Q: The target is the bacterial UPF0235 protein HY564_01710, or possibly one domain of it.

Target sequence: MKLFITAKPSSKKESVEKIDSAHFVVRVKAPAREGKGNKAVIRALAGYFDVAQSQIEIVSGIASRKKTVRLNVRA

Starting minibinder, 84 residues: SLRRVARRMKREGKGLRNGEARRIATEELPALILKAAKLGSPDAALTFLAAPFHKARQKFPGDPQVRRFLHRFFREIKRALFGQ

The two are predicted to dock like this:
Amino acid sequence: MKLFITAKPSSKKESVEKIDSAHFVVRVKAPAREGKGNKAVIRALAGYFDVAQSQIEIVSGIASRKKTVRLNVRA
Amino acid sequence: SLRRVARRMKREGKGLRNGEARRIATEELPALILKAAKLGSPDAALTFLAAPFHKARQKFPGDPQVRRFLHRFFREIKRALFGQ
Repeated sequence: MKLFITAKPSSKKESVEKIDSAHFVVRVKAPAREGKGNKAVIRALAGYFDVAQSQIEIVSGIASRKKTVRLNVRA
Repeated sequence: SLRRVARRMKREGKGLRNGEARRIATEELPALILKAAKLGSPDAALTFLAAPFHKARQKFPGDPQVRRFLHRFFREIKRALFGQ
């Protein structure tokens, strides 16, 4: 299933907030550089959906705060 | 089905030692699972239930009985929705 993510790197606390059925705001402490923010976003979503990190793939917006993520619920 | 998962969760949640976790497992989460069963979409049901299950897991981080219980039933939910 596809999820639309607004990533907020360098946040003081980490959170995953559902905005609607397909849109989430993800706050991470990691900075937005060299994939560190992306790794933290994947880890946060994996914890939220109780799935392995390998089940989460950023399919667009690698360098953007606005990302499209594929959640593979089947493991 | 999600309805069967909700009934089983309510029954088995009575065995949780932590009283607040027991109330959440037997009252709050089963009611939400029943609401999710009415949404008509597996994707909508998953995103509806992910929030309360995540919140519950964060509430009892040092309780392995509760952690295993919540993980098991969320897996049951995913299986009921997507056939894993």

Where do they meet?

A: Binder helices 3 and 4 cover a hydrophobic patch and the neighbouring end of a target helix. Binder D43, L46, T47, A50, H54, F74 and F82 lie across target M1, F24, Y48, F49 and V73. Binder T47, R57 and K78 hydrogen-bond to the target's backbone, and binder H71 to target D50. Every structure and binding outcome here is computed, not measured.

Q: Is the first trial, T47L with F82V, bad news for predicted binding?

A: No, neither good nor bad, so the start remains the current lead. Binder T47 hydrogen-bonds to the backbone of target S21 and touches F24. Leucine trades that bond for wider contact with target M1, A22, F24 and F49, plus a backbone hydrogen bond to K18. Binder V82 keeps target V73 and adds R74, while binder L46 reaches target M1. The gains and losses may cancel.

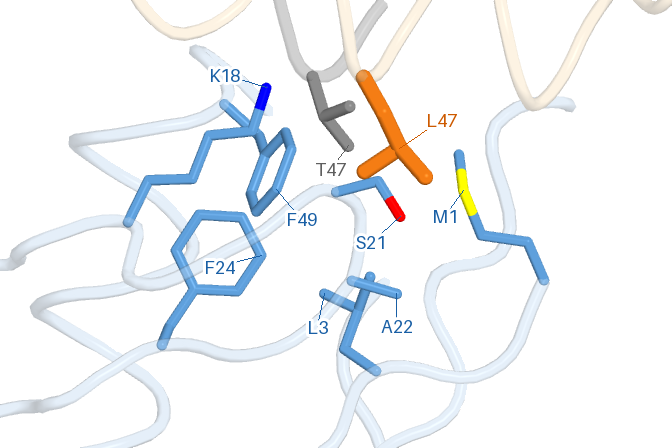
T47L near target M1, K18, S21, A22, F24 and F49, with the old side chain gray, the new one orange and target residues blue. The close-ups each come from a single predicted structure, whose polar contacts are dashed; a bond that most other predictions lack is treated as absent in the text.

Q: Which better describes A50L: a stronger predicted binder than the current lead, or a weaker one?

A: A far weaker one. Binder A50, in helix 3, nestles against target Y48 and F49, and with leucine there is no reliable placement for the binder. These rings probably leave room for little more than a methyl group.

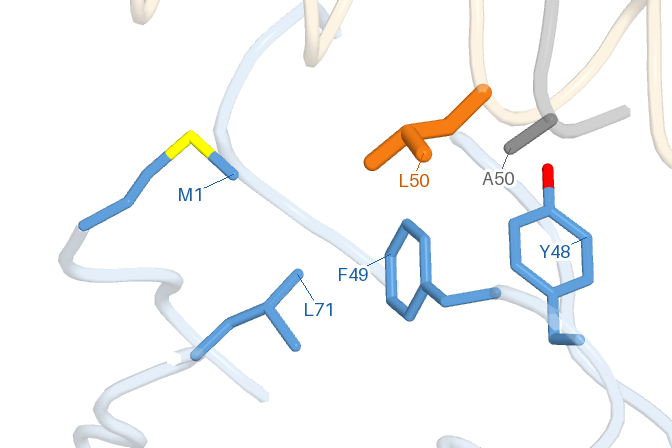
A50L beside target M1, Y48, F49 and L71.

Q: Does L46F with H54D show enhanced predicted affinity?

A: No, comparable, and neither is kept. Binder L46 touches target F49 and V73, and phenylalanine extends this to M1 and L71. Aspartate at binder 54 still meets target Y48, as histidine does. Both mutations could be neutral, or one could offset the other.

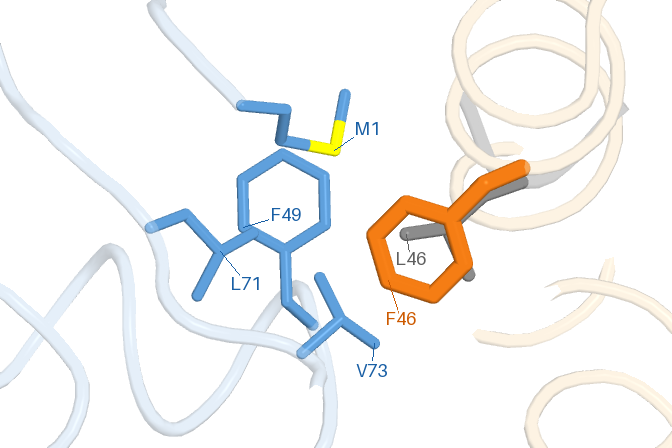
L46F among target M1, F49, L71 and V73.

Q: Is R57D bad news for modelled binding?

A: Yes, it's bad news. Binder R57, in helix 3, hydrogen-bonds to the backbone of target G47 and Y48 and lies against D50. Aspartate holds no lasting contact, and binder H71 also loses its bond to target D50. A short acid seems a poor match for the carbonyl oxygens at a helix end and the acid beside them.

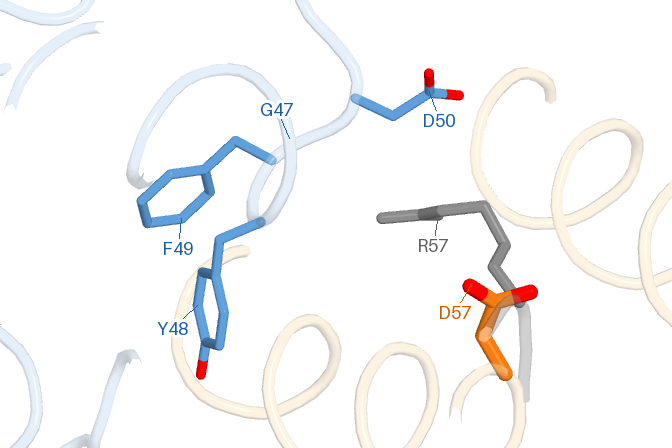
R57D with target G47, Y48, F49 and D50.

Q: Is F74M expected to make a stronger binder or a weaker one?

A: A stronger one, and it becomes the current lead. Binder F74, in helix 4, rests on target F49 and D50, whereas methionine only grazes them, so added contact at this position is not the explanation. Perhaps the slimmer, flexible chain lets its neighbours settle: in this design binder R57 also forms a salt bridge with target D50.

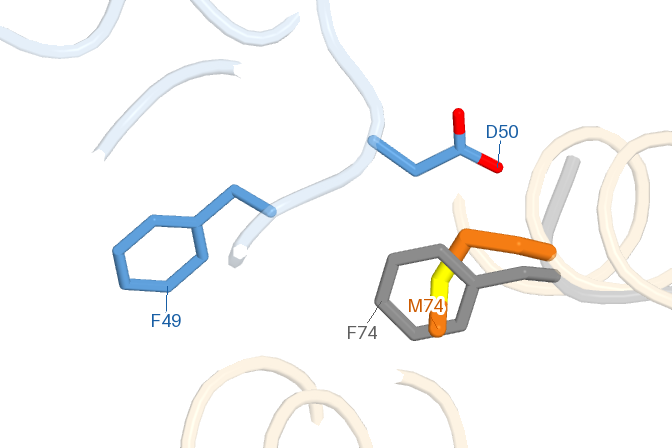
F74M next to target F49 and D50.

Q: With M74 carried forward, does L46E enhance computed affinity?

A: No, it is greatly diminished. Binder L46 sits against target F49 and V73, and the glutamate variant has no dependable bound arrangement. Burying a charge on that greasy surface is the likely cost.

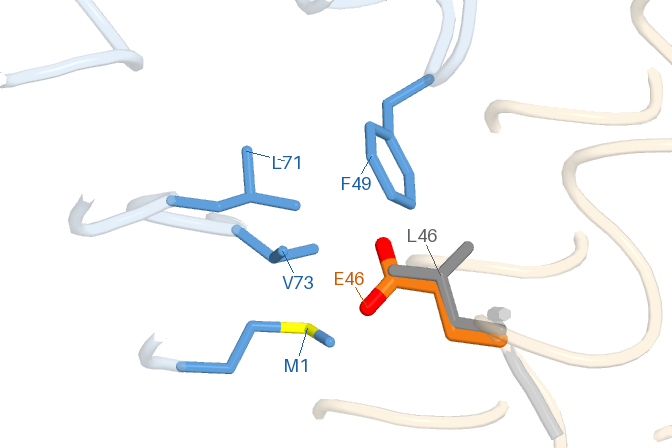
L46E, overlaid on the earlier design's pose, with target M1, F49, L71 and V73.

Q: Does R57K with H71K spell trouble for predicted binding?

A: Yes, it weakens it. Lysine at binder 57 keeps the backbone bond to target G47 but loses the bond to Y48 and the salt bridge to D50. Lysine at binder 71 touches target D50 without histidine's hydrogen bond. Positive charge alone seems insufficient, though this trial cannot divide the blame.

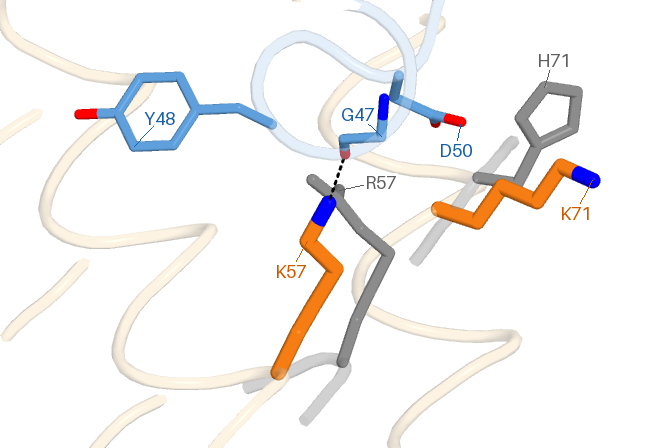
R57K and H71K near target G47, Y48 and D50.

Q: Is H54I with R57K modelled as stronger or weaker than the current lead?

A: Much weaker. In the lead, binder H54 leans on target Y48 while binder R57 grips the same helix end. With both replaced, the binder's placement is too uncertain to tell which contacts fail.

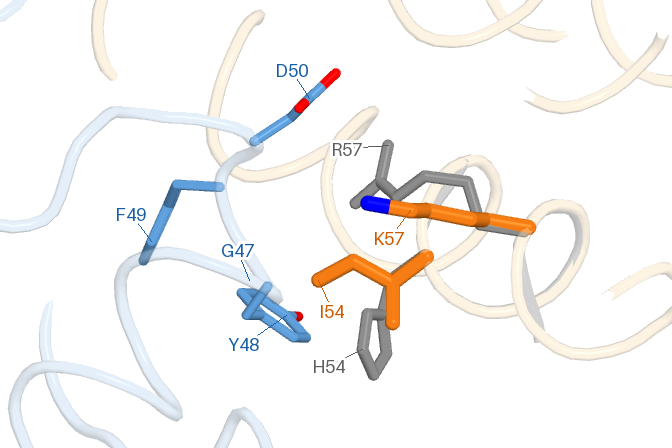
R57K and H54I, superimposed on the earlier design's pose, with target G47, Y48, F49 and D50.

Q: Does M74R with Q84F show enhanced affinity in the predictions?

A: No, sharply diminished. Arginine at binder 74 presses on target D50, which methionine only skims. In the binder's tail, Q84 brushes target A75, while phenylalanine lies against R74. Meanwhile binder L46 trades target F49 and V73 for M1, and binder K78 loses target V73. The new contacts appear to come at the expense of central packing, and either mutation could be responsible.

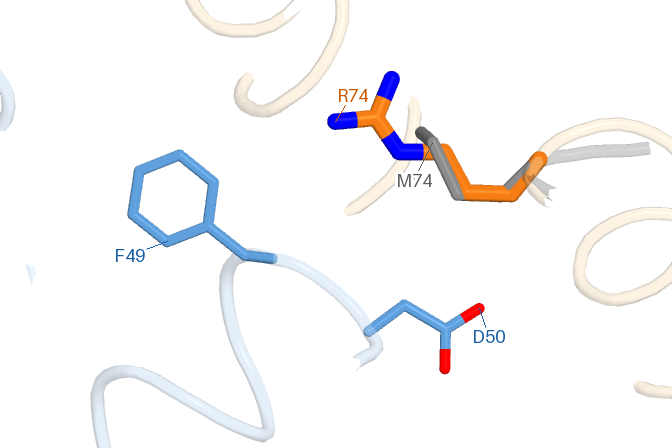
M74R beside target F49 and D50.

Q: Is R57Y with Q84I bad news for computed binding?

A: Yes, very bad. Tyrosine at binder 57 keeps none of arginine's hold on target G47, Y48 and D50. Binder I84 picks up target V73 and R74, and binder L46 adds target M1, but this extra packing apparently cannot replace the polar bonds.

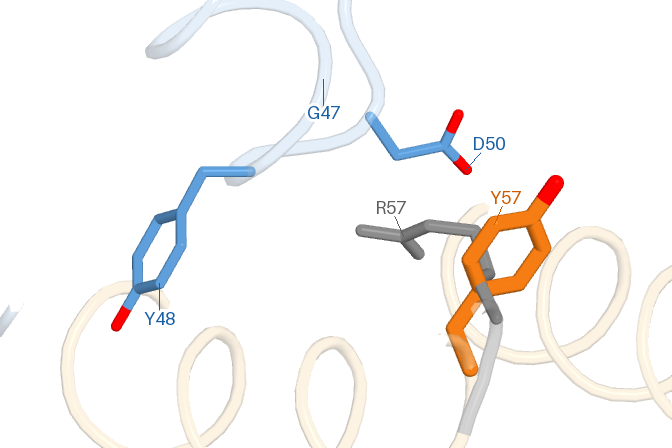
R57Y with target G47, Y48 and D50.

Q: Which describes H54N, a stronger predicted binder or a weaker one?

A: A far weaker one. Both histidine and asparagine touch target Y48, so the contacts do not explain the drop. Histidine's ring may fit the tyrosine better, although aspartate was tolerated here alongside L46F in the starting design.

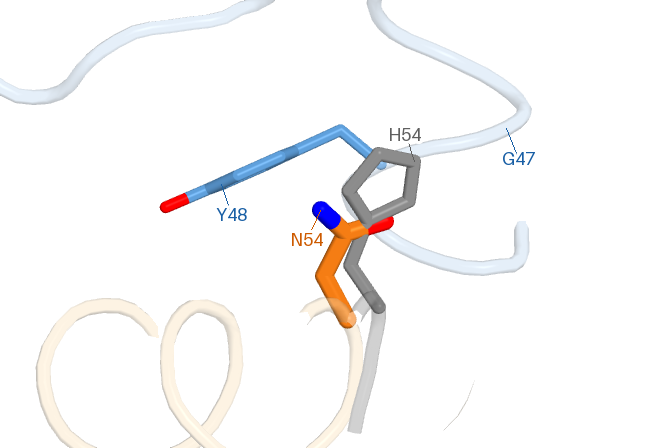
H54N near target G47 and Y48.

Q: Does H54I by itself enhance modelled affinity?

A: No, it falls steeply. Once isoleucine replaces the histidine facing target Y48, no trustworthy complex emerges, even with binder R57 intact. A branched, nonpolar side chain may fit poorly between that ring and the target's exposed backbone.

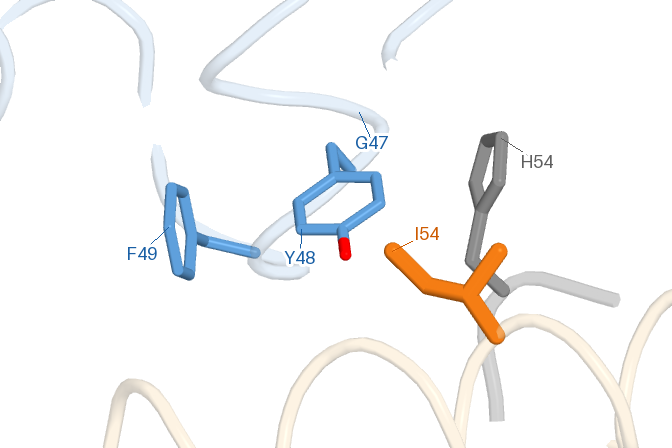
H54I alongside target G47, Y48 and F49.

Q: Is L46K bad news for expected binding?

A: Yes, severely so. Lysine replaces the leucine that meets target F49 and V73, and the binder finds no convincing position. Both charges fare badly here while phenylalanine was tolerated in a pair, which suggests a need for a hydrophobic side chain.

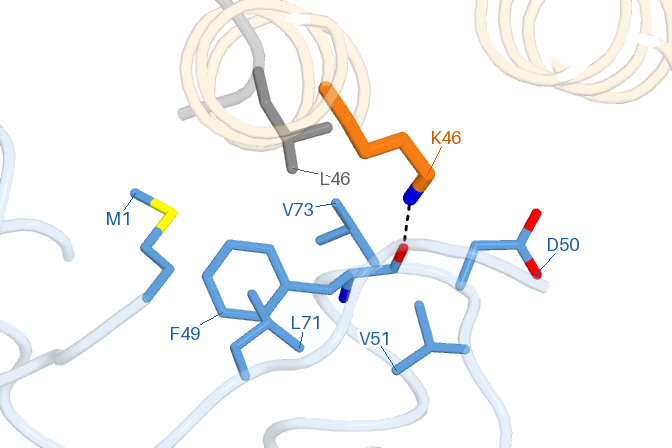
L46K among target M1, F49, D50, V51, L71 and V73.

Q: Is G83E predicted to be a stronger binder or a weaker one?

A: Neither; it comes out about equal and is not kept. Neither glycine nor glutamate at this binder loop position stays in contact with the target. Binder T47 loses a contact that it makes with target F49 in the current lead, at no evident cost.

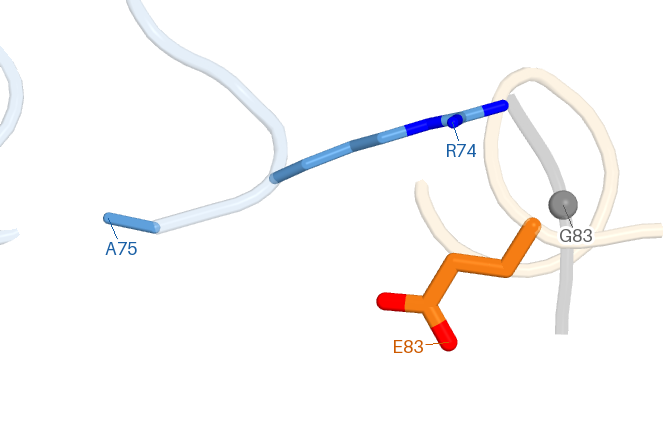
G83E with target R74 and A75.

Q: Does R57T with G83K improve computed affinity over the current lead?

A: No, it is much reduced. Threonine at binder 57 gives up the bonds to target G47, Y48 and D50, and binder L46 loses target V73. Binder K83 gains only a glancing touch on target A75. Threonine's short reach is the likelier cause, though the mutations are not separated.

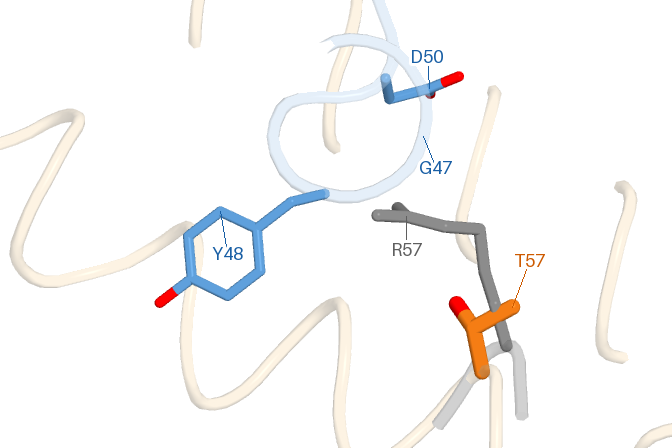
R57T near target G47, Y48 and D50.

Q: Is R57K alone bad news for predicted binding?

A: Yes, very bad. Lysine retains only the backbone bond to target G47. Arginine's broad guanidinium group can probably span target G47, Y48 and D50 in a way that an amine cannot. The loss was smaller when H71K accompanied it, so that mutation may partly compensate.

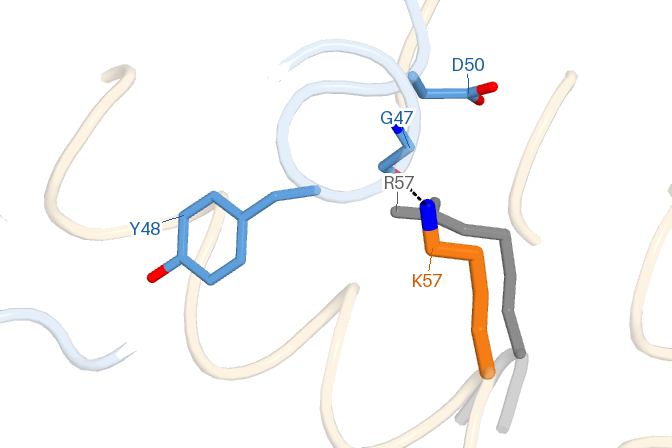
R57K beside target G47, Y48 and D50.

Q: Is G40P with A51G a stronger or a weaker binder in the predictions?

A: A stronger one, and both mutations join the current lead. Binder position 40, in a loop, has no stable target contact either way, and position 51, in helix 3, only brushes target Y48 before and after. The contacts leave the gain unexplained. Proline might stiffen the loop, or glycine ease the fit beside target Y48, but neither can be credited alone.

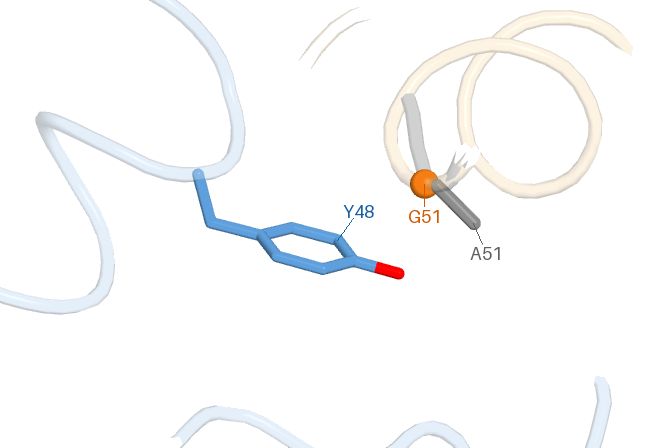
A51G next to target Y48.

Q: Which design ranks highest overall?

A: The one carrying G40P, A51G and F74M. It is predicted to bind far better than the start, and its interface is modelled with confidence.

Its sequence: SLRRVARRMKREGKGLRNGEARRIATEELPALILKAAKLPSPDAALTFLAGPFHKARQKFPGDPQVRRFLHRFMREIKRALFGQ

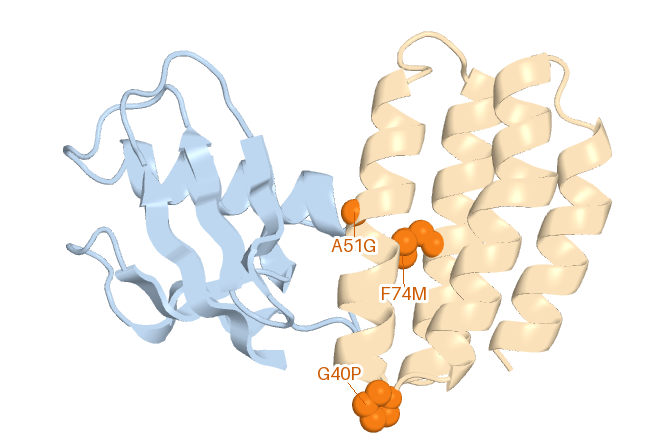
The whole final complex, with the target pale blue, the binder pale orange and the side chains that differ from the start as orange spheres.

Q: What does this target want from a binder?

A: The predictions favor a close hydrophobic fit around target Y48, F49 and V73, with a nonpolar side chain at binder 46 and a small one at 50. Beside that patch they favor arginine at binder 57, bonding to target G47, Y48 and D50, and histidine at binder 54, which in the best design rests on target Y48 and hydrogen-bonds to the backbone of G47. Binder T47, H71 and K78 supply further hydrogen bonds, and D43 and F82 add packing, though none is tested alone.

They also prefer methionine to phenylalanine at binder 74, and proline at 40 together with glycine at 51. They disfavor charge at binder 46, bulk at 50, asparagine or isoleucine at 54, and every replacement tried at 57, even lysine. Extra contacts from the binder's tail bring no predicted rescue when the central ones are lost.